The surface this nanobody covers is a stretch of β-strands and neighbouring loops on a Hikeshi-like domain-containing protein from Sordariales. It offers a mixture of aromatic, aliphatic and charged side chains.

Target sequence: MVMYGYLLVYHERRSVPAHWAFFVTDEENGQSGRVYHAVGSPFTGYQVEVKPSYSLANTRRRYSIIFLGQIADSWRDQLSGYANNVAAPGISPSPLDPFAGQNCQNWLEAFIQKLVSEGILDSSALDTLSEAPKV

Starting nanobody: EVQLVESGGGTVQPGGSLRLSCEVSGTISRILAMGWDRQAPGKQRELVATIFSDGKIEYADSVKGRFAISRDKDKNTVYLEMNNLKPEDTAVYYCDVWREDEDEFGWSHSWGQGTQVTVSS

A model of the two together, with the target as the first chain:
């Protein structure tokens, strides 16, 4: 049995980067699942957050959903451990410039890279991530 | 949603002084920084003065020693005292706020509609 991994791109106002999250469902095109992302700001730094039960119906934000790959069901209980071992970005040296420094997208890239290196996601997920909207 | 209302602009002769105020109201989550930027006709918008939630203050070099930013935390109000004004200070001045996002994650940057400052000989 497999789970389905997606990139969620939450579109913000035009002057700031989009928020990225990893969304994992039990059904193809599922509307509910788990979310893995880094939350915070350039002013405070970021922390890893795992939402074990999230519905796409609960947001009023505009978002895009981009398929990243299938994940064998045997990895279900280990994904949080991998997420929490990827360091979240600290406080930006230039917080008034939202495109300077590292943000939630850099964390998401590192997390997906870790999953690929462990054989959990196919390397095509990295190509998909490189082409995803940053705003 | 937040609202920013700037006031205190006007016309003044060189060497004069003005005090700008900005009141932030609405559903206000934690404020990360407040400040002022300005845009003169035909020029790029530039940061003037910023006060961060930890009290750190930054000024543009062109206004150092002449402008003073302060904040009233109880009223979510930021002030810009402008002294020894010069013709090159003529611009629309915008109040800025950076705050945590109310939508569970992230942050936002908002600004007002601006107040005109004119320094004319």
């Amino acid at each position: 049995m497999v789970m389905y991994g997606y990139l969620l791109v939450y579109h913000e106002r035009r002057s700031v980067p989009a928020h990225w999250a990893f969304f994992v469902t039990d059904e193809e095109n599922g509307q509910s699942g788990r979310v893995y992302h880094a939350v915070g700001s350039p002013f405070t730094g970021y922390q890893v957050e795992v939402k074990p039960s999230y519905s796409l119906a609960n947001t009023r934000r505009r978002y895009s959903i981009i398929f990243l790959g299938q994940i064998a069901d045997s990895w279900r209980d280990q994904l949080s451990g991998y997420a929490n071992n990827v360091a979240a970005p600290g406080i930006s040296p230039s917080p008034l410039d939202p495109f300077a420094g590292q943000n939630c997208q850099n964390w998401l890239e590192a997390f997906i890279q870790k999953l690929v290196s462990e054989g959990i996601l196919d390397s095509s997920a990295l190509d998909t991530l490189s082409e995803a909207p940053k705003v | 949603e937040v609202q920013l209302v700037e006031s205190g602009g006007g016309t003044v002769q060189p060497g004069g002084s003005l005090r700008l105020s900005c009141e932030v109201s609405g559903t206000i989550s934690r404020i990360l920084a407040m400040g002022w930027d300005r845009q003169a006709p035909g020029k790029q918008r530039e940061l003037v003065a910023t006060i961060f939630s930890d009290g750190k203050i930054e000024y543009a070099d062109s206004v150092k020693g002449r402008f003073a930013i302060s904040r009233d935390k109880d009223k979510n109000t930021v002030y810009l005292e402008m002294n020894n004004l010069k013709p090159e200070d003529t611009a629309v001045y915008y109040c800025d706020v950076w705050r945590e996002d109310e939508d569970e994650f992230g942050w936002s940057h908002s600004w007002g509609q601006g107040t005109q400052v004119t320094v004319s000989s």

Numbering runs sequentially along each chain, without an antibody numbering scheme. At the start, binder L32, L47, T50, F52 and W98 gather around target F43 and L96, while the CDR3 loop extends across the strands to target R61. All structures and outcomes here are computed predictions, and none has been measured. Each step is made on the best design so far and compared with it, and only improvements are carried forward.

## Step 1: D101Y

What happens when D101Y puts a tyrosine in place of an aspartate in the binder's CDR3?

Result: The substitution is predicted to be beneficial and is kept. The aspartate forms a salt bridge with target R61 but sits near the like charge of target E12. Tyrosine lies against both and hydrogen-bonds to E12, probably turning a repulsion into an attraction. Nearby, binder D103 loses its salt bridge to R61, while binder E104 gains contact with R61 and a hydrogen bond to target T59.

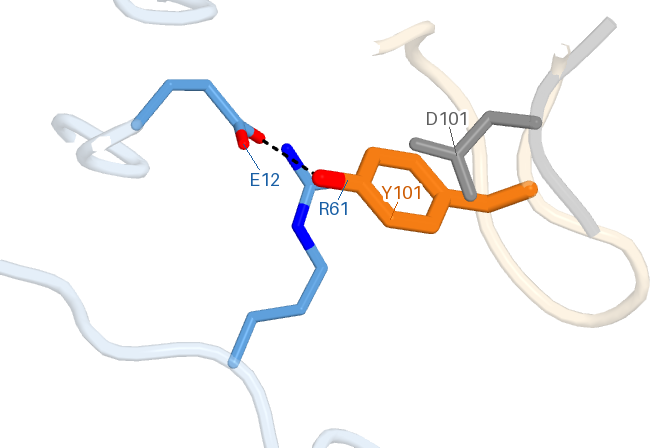
D101Y beside target E12 and R61, with the old side chain gray, the new one orange and target residues blue. These views use one predicted model apiece and draw its polar contacts as dashes; the description keeps to bonds found in a majority of the models.

## Step 2: F105L and S108R

How does the binder respond to F105L and S108R together in CDR3?

Result: The predicted effect is strongly negative. Beforehand, binder F105 rests against target Y10, H19, H37 and V39 on the strands, while binder S108 only grazes target E12 and V16. The variant cannot be placed reliably, so its contacts are unknown. Losing the ring is a plausible cause, but the bulky, charged arginine may also contribute.

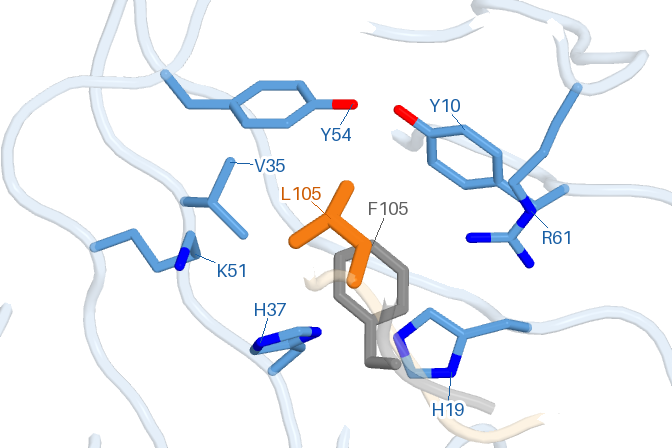
F105L among target Y10, H19, H37 and their neighbours.

## Step 3: W107V

What does W107V, a smaller hydrophobic side chain in the binder's CDR3, do?

Result: It is predicted to be harmful. Tryptophan spans target V16, S41, P42, F43 and P98, whereas valine reaches only S41 and F43. Binder W98 picks up V16 and P98, but that apparently does not make up for a broad ring bridging these loops.

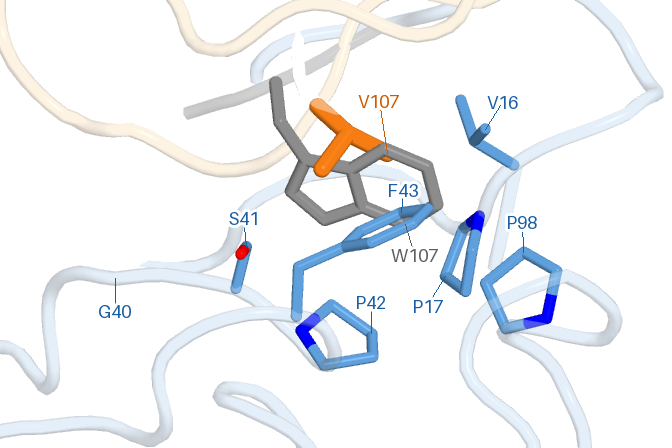
W107V with target V16, S41, P42, F43 and P98.

## Step 4: F52N

How does the polar substitution F52N fare in the binder's CDR2?

Result: It is predicted to be highly deleterious. Phenylalanine sits against target F43 and L96, and asparagine holds no lasting contact with the target. A short amide is probably a poor partner for these nonpolar side chains, which offer it no conventional hydrogen bond.

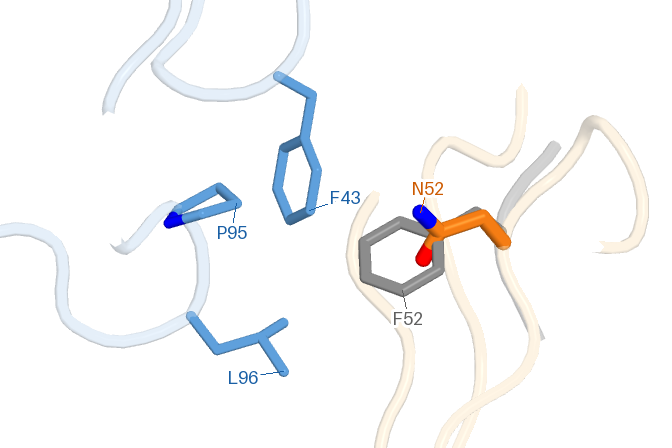
F52N near target F43, P95 and L96.

## Step 5: F52L and F105L

What if F52L and F105L exchange two binder rings for leucines?

Result: The pair has a large negative predicted effect. Binder L52 keeps target F43 but loses L96. Binder L105 retains target Y10, H37 and the backbone hydrogen bond to R61, while trading H19 and V39 for K51 and Y54. The nanobody shifts on the target, and its E104 lets go of target T59 and R61. Hydrophobicity alone seems insufficient at one or both positions, though their shares cannot be separated.

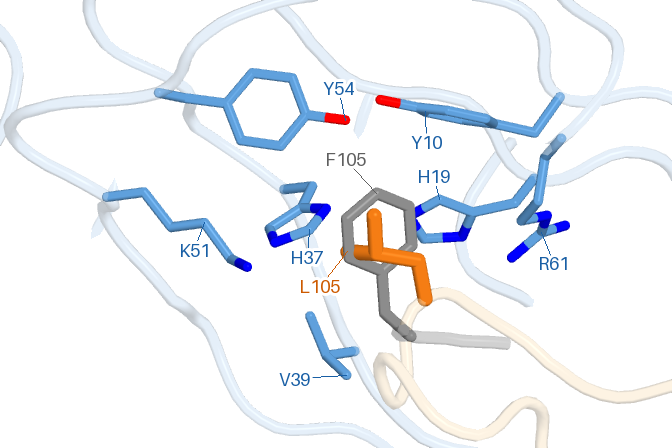
F105L with target Y10, H19, H37, V39, K51, Y54 and R61.

## Step 6: F52Y and Y101W

What comes of enlarging two binder aromatics through F52Y and Y101W?

Result: Together they are predicted to be deleterious. Binder Y52 still meets target F43 and L96. Binder W101, however, only brushes target E12, giving up the tyrosine's hydrogen bond there and its contact with target R61. This points toward position 101, although a cost from the new hydroxyl at 52 cannot be excluded.

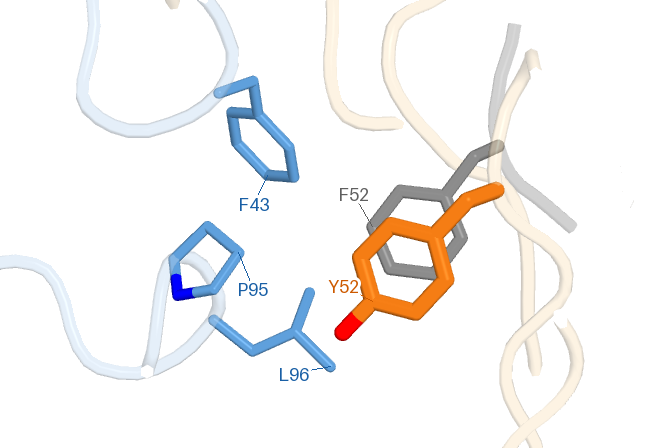
F52Y beside target F43, P95 and L96.

## Step 7: E104P

How does the binder's CDR3 take a proline through E104P?

Result: The predicted effect is negative. Glutamate hydrogen-bonds to target T59 and lies along T59 and R61. Proline instead touches target Y10 and makes a backbone hydrogen bond to R61, while binder F105 loses its own. Proline restricts the backbone, and the rearrangement may cost more than is gained, even with a new contact between binder W111 and target R13.

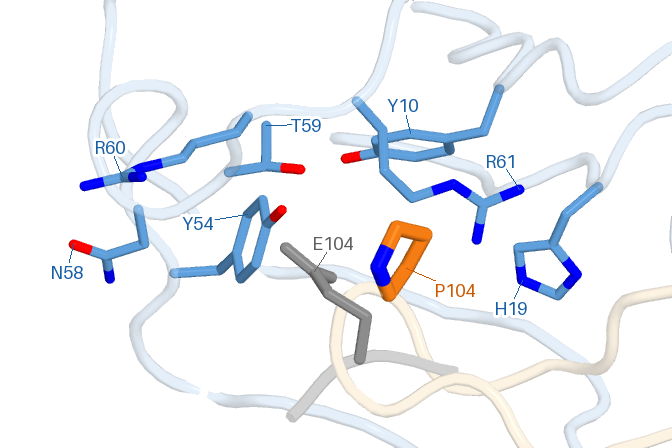
E104P amid target Y10, T59, R61 and nearby residues.

## Step 8: W98A

What follows when W98A trims a binder CDR3 side chain to a methyl group?

Result: This is predicted to be very harmful. The tryptophan lies against target F43 and L96, and with alanine no dependable binding arrangement emerges. The large ring probably anchors the nanobody on this hydrophobic patch, and it may also support the shape of CDR3.

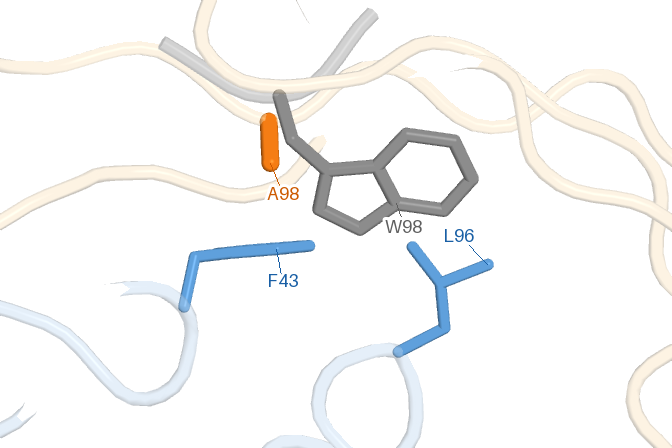
W98A next to target F43 and L96.

## Step 9: H109M

What is the effect of H109M, farther along the binder's CDR3?

Result: The substitution is predicted to be strongly deleterious. Histidine and methionine alike make only glancing contact with target R14 and V16, so the contacts do not explain the loss.

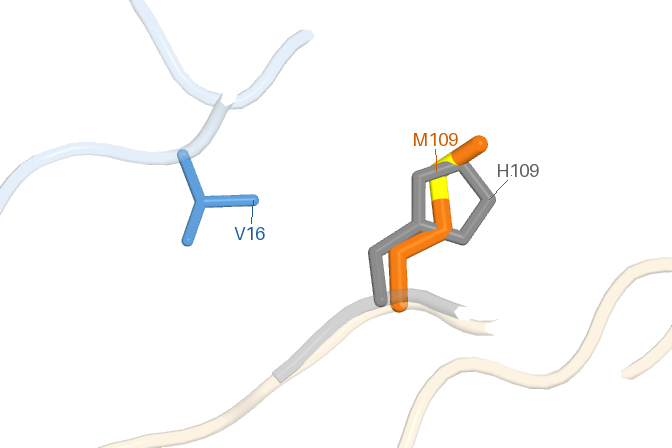
H109M near target V16.

## Step 10: E104L and W107Y

How do E104L and W107Y fare together in the binder's CDR3?

Result: The pair is predicted to be helpful, and both join D101Y in the best design so far. Binder position 104 gives up target T59 and R61 for a nonpolar contact between leucine and target V39. Binder Y107 keeps target V16, S41, P42 and F43, losing only P98. Meanwhile, binder F105 leaves V39 and gains target K51 and Y54.

Tyrosine seems to preserve the loop coverage that valine lacks, and leucine may help CDR3 settle onto the strands. Neither is tested alone, so the credit belongs to the pair.

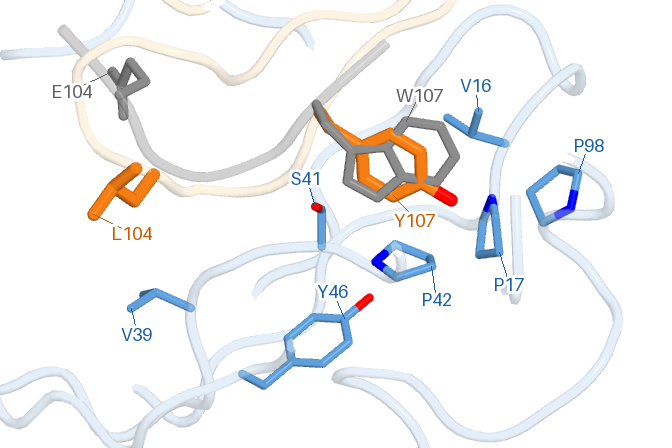
W107Y and E104L with target V16, V39, S41, P42 and P98.

## Step 11: E58K

What does reversing a charge with E58K do in the binder's CDR2?

Result: It is predicted to be neutral and is not kept. Either side chain only skims target L96, which may be why its charge matters little. A new backbone hydrogen bond between binder H109 and target S15 brings no clear advantage.

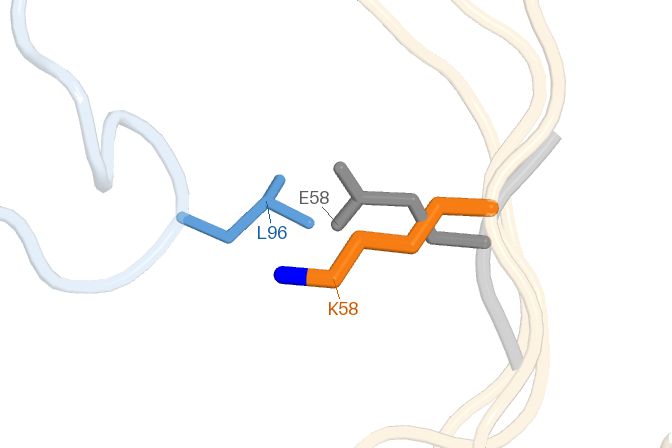
E58K beside target L96.

## Step 12: A33W and W98V

What if A33W adds a tryptophan to the binder's CDR1 while W98V removes one from CDR3?

Result: The predicted effect is severely negative. In the best design so far, binder A33 touches target F43, and binder W98 contacts target V16, F43, L96 and P98. The variant has no trustworthy placement. Loss of the ring at 98 would fit the outcome of W98A, though crowding at 33 could also be responsible.

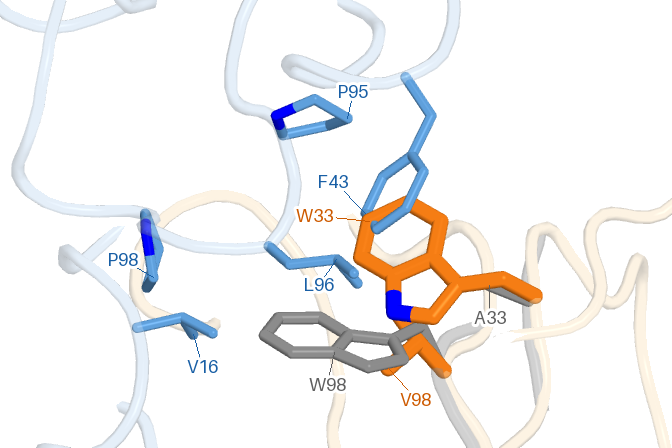
W98V and A33W, laid onto the earlier design's pose, with target V16, F43, L96 and P98.

## Step 13: E100F

How does the design change when E100F brings another ring into the binder's CDR3?

Result: The substitution is predicted to be harmful. Glutamate scarcely reaches target G40, S41 and T44, whereas phenylalanine rests against them, and binder D103 regains its salt bridge with target R61. These added contacts do not account for the outcome. One possibility is that this small, rather polar stretch of loop offers a phenyl ring little reward.

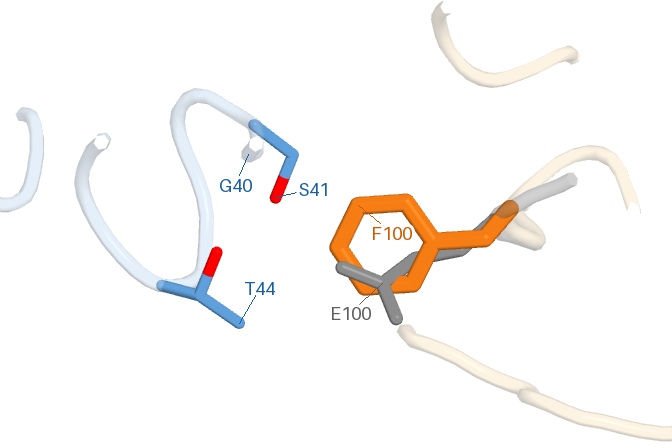
E100F alongside target G40, S41 and T44.

## Step 14: H109R

What happens when H109R places a positive charge in the binder's CDR3?

Result: It is predicted to be harmless but no improvement, so histidine stays. Histidine lightly touches target R13, S15 and V16, and arginine is similarly peripheral at S15 and V16. The contacts leave open why arginine is tolerated here and methionine is not.

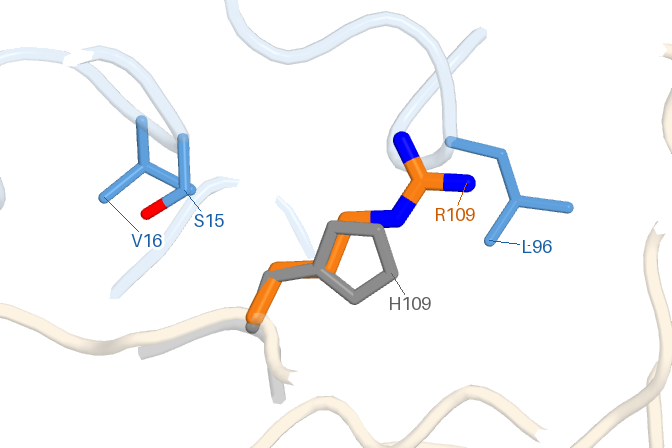
H109R with target S15, V16 and L96.

## Step 15: L32Q

How does the polar substitution L32Q fare in the binder's CDR1?

Result: The predicted effect is neutral, and leucine is retained. Glutamine lies against target F43 as leucine does, perhaps using its methylene groups. Binder E100 gains hydrogen bonds to target S41 and T44, while binder W111 loses contact with target S15, with little net change.

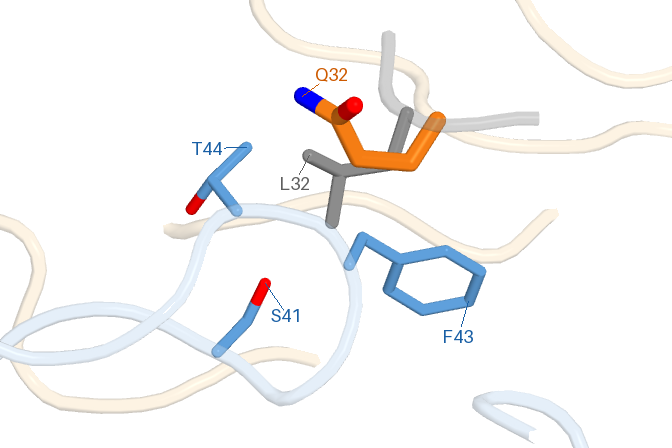
L32Q near target S41, F43 and T44.

## Step 16: G106P

What does G106P do between the binder's F105 and Y107?

Result: It is predicted to be highly deleterious. Glycine hardly meets target H19 and G40, yet the proline variant finds no convincing position on the target. Glycine allows backbone angles and close approaches that proline cannot, which may be needed to seat the flanking rings.

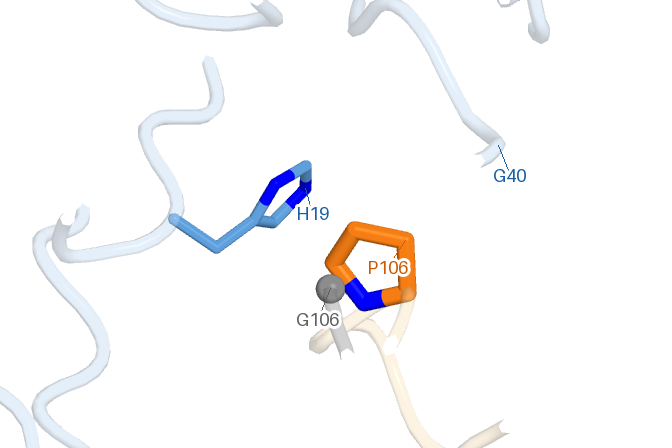
G106P beside target H19 and G40.

## The best design

The best design overall carries D101Y, E104L and W107Y. It is predicted to be a large improvement on the start, and its interface is modelled with confidence.

Final sequence: EVQLVESGGGTVQPGGSLRLSCEVSGTISRILAMGWDRQAPGKQRELVATIFSDGKIEYADSVKGRFAISRDKDKNTVYLEMNNLKPEDTAVYYCDVWREYEDLFGYSHSWGQGTQVTVSS

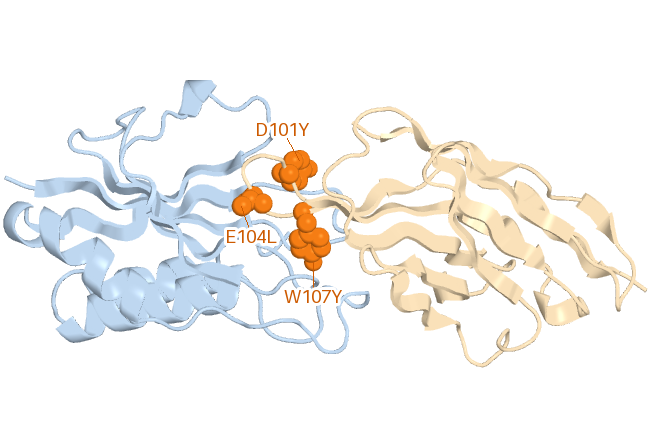
The whole final complex, with the target pale blue, the binder pale orange and side chains that differ from the start as orange spheres.

## What this target wants from a binder

The predictions favor aromatic cover of the hydrophobic patch at target F43 and L96, supplied by binder F52 and W98. They also favor a ring at binder 107 across target V16 and S41 to F43, and tyrosine over aspartate at binder 101, beside the acidic target E12.

On the strands, the favored design sets binder F105 against target Y10, H19, H37, K51 and Y54, with binder L104 on target V39. The support for both of these side chains comes from paired substitutions, so it is less direct.

In the binder, the predictions argue against small replacements for the rings at 52, 98 and 107, proline at 104 or 106, phenylalanine at 100 and methionine at 109. They tolerate Q32, K58 and R109 without gain. Contact alone is an incomplete guide: a residue that hardly meets the target, such as binder G106, can still be worth keeping.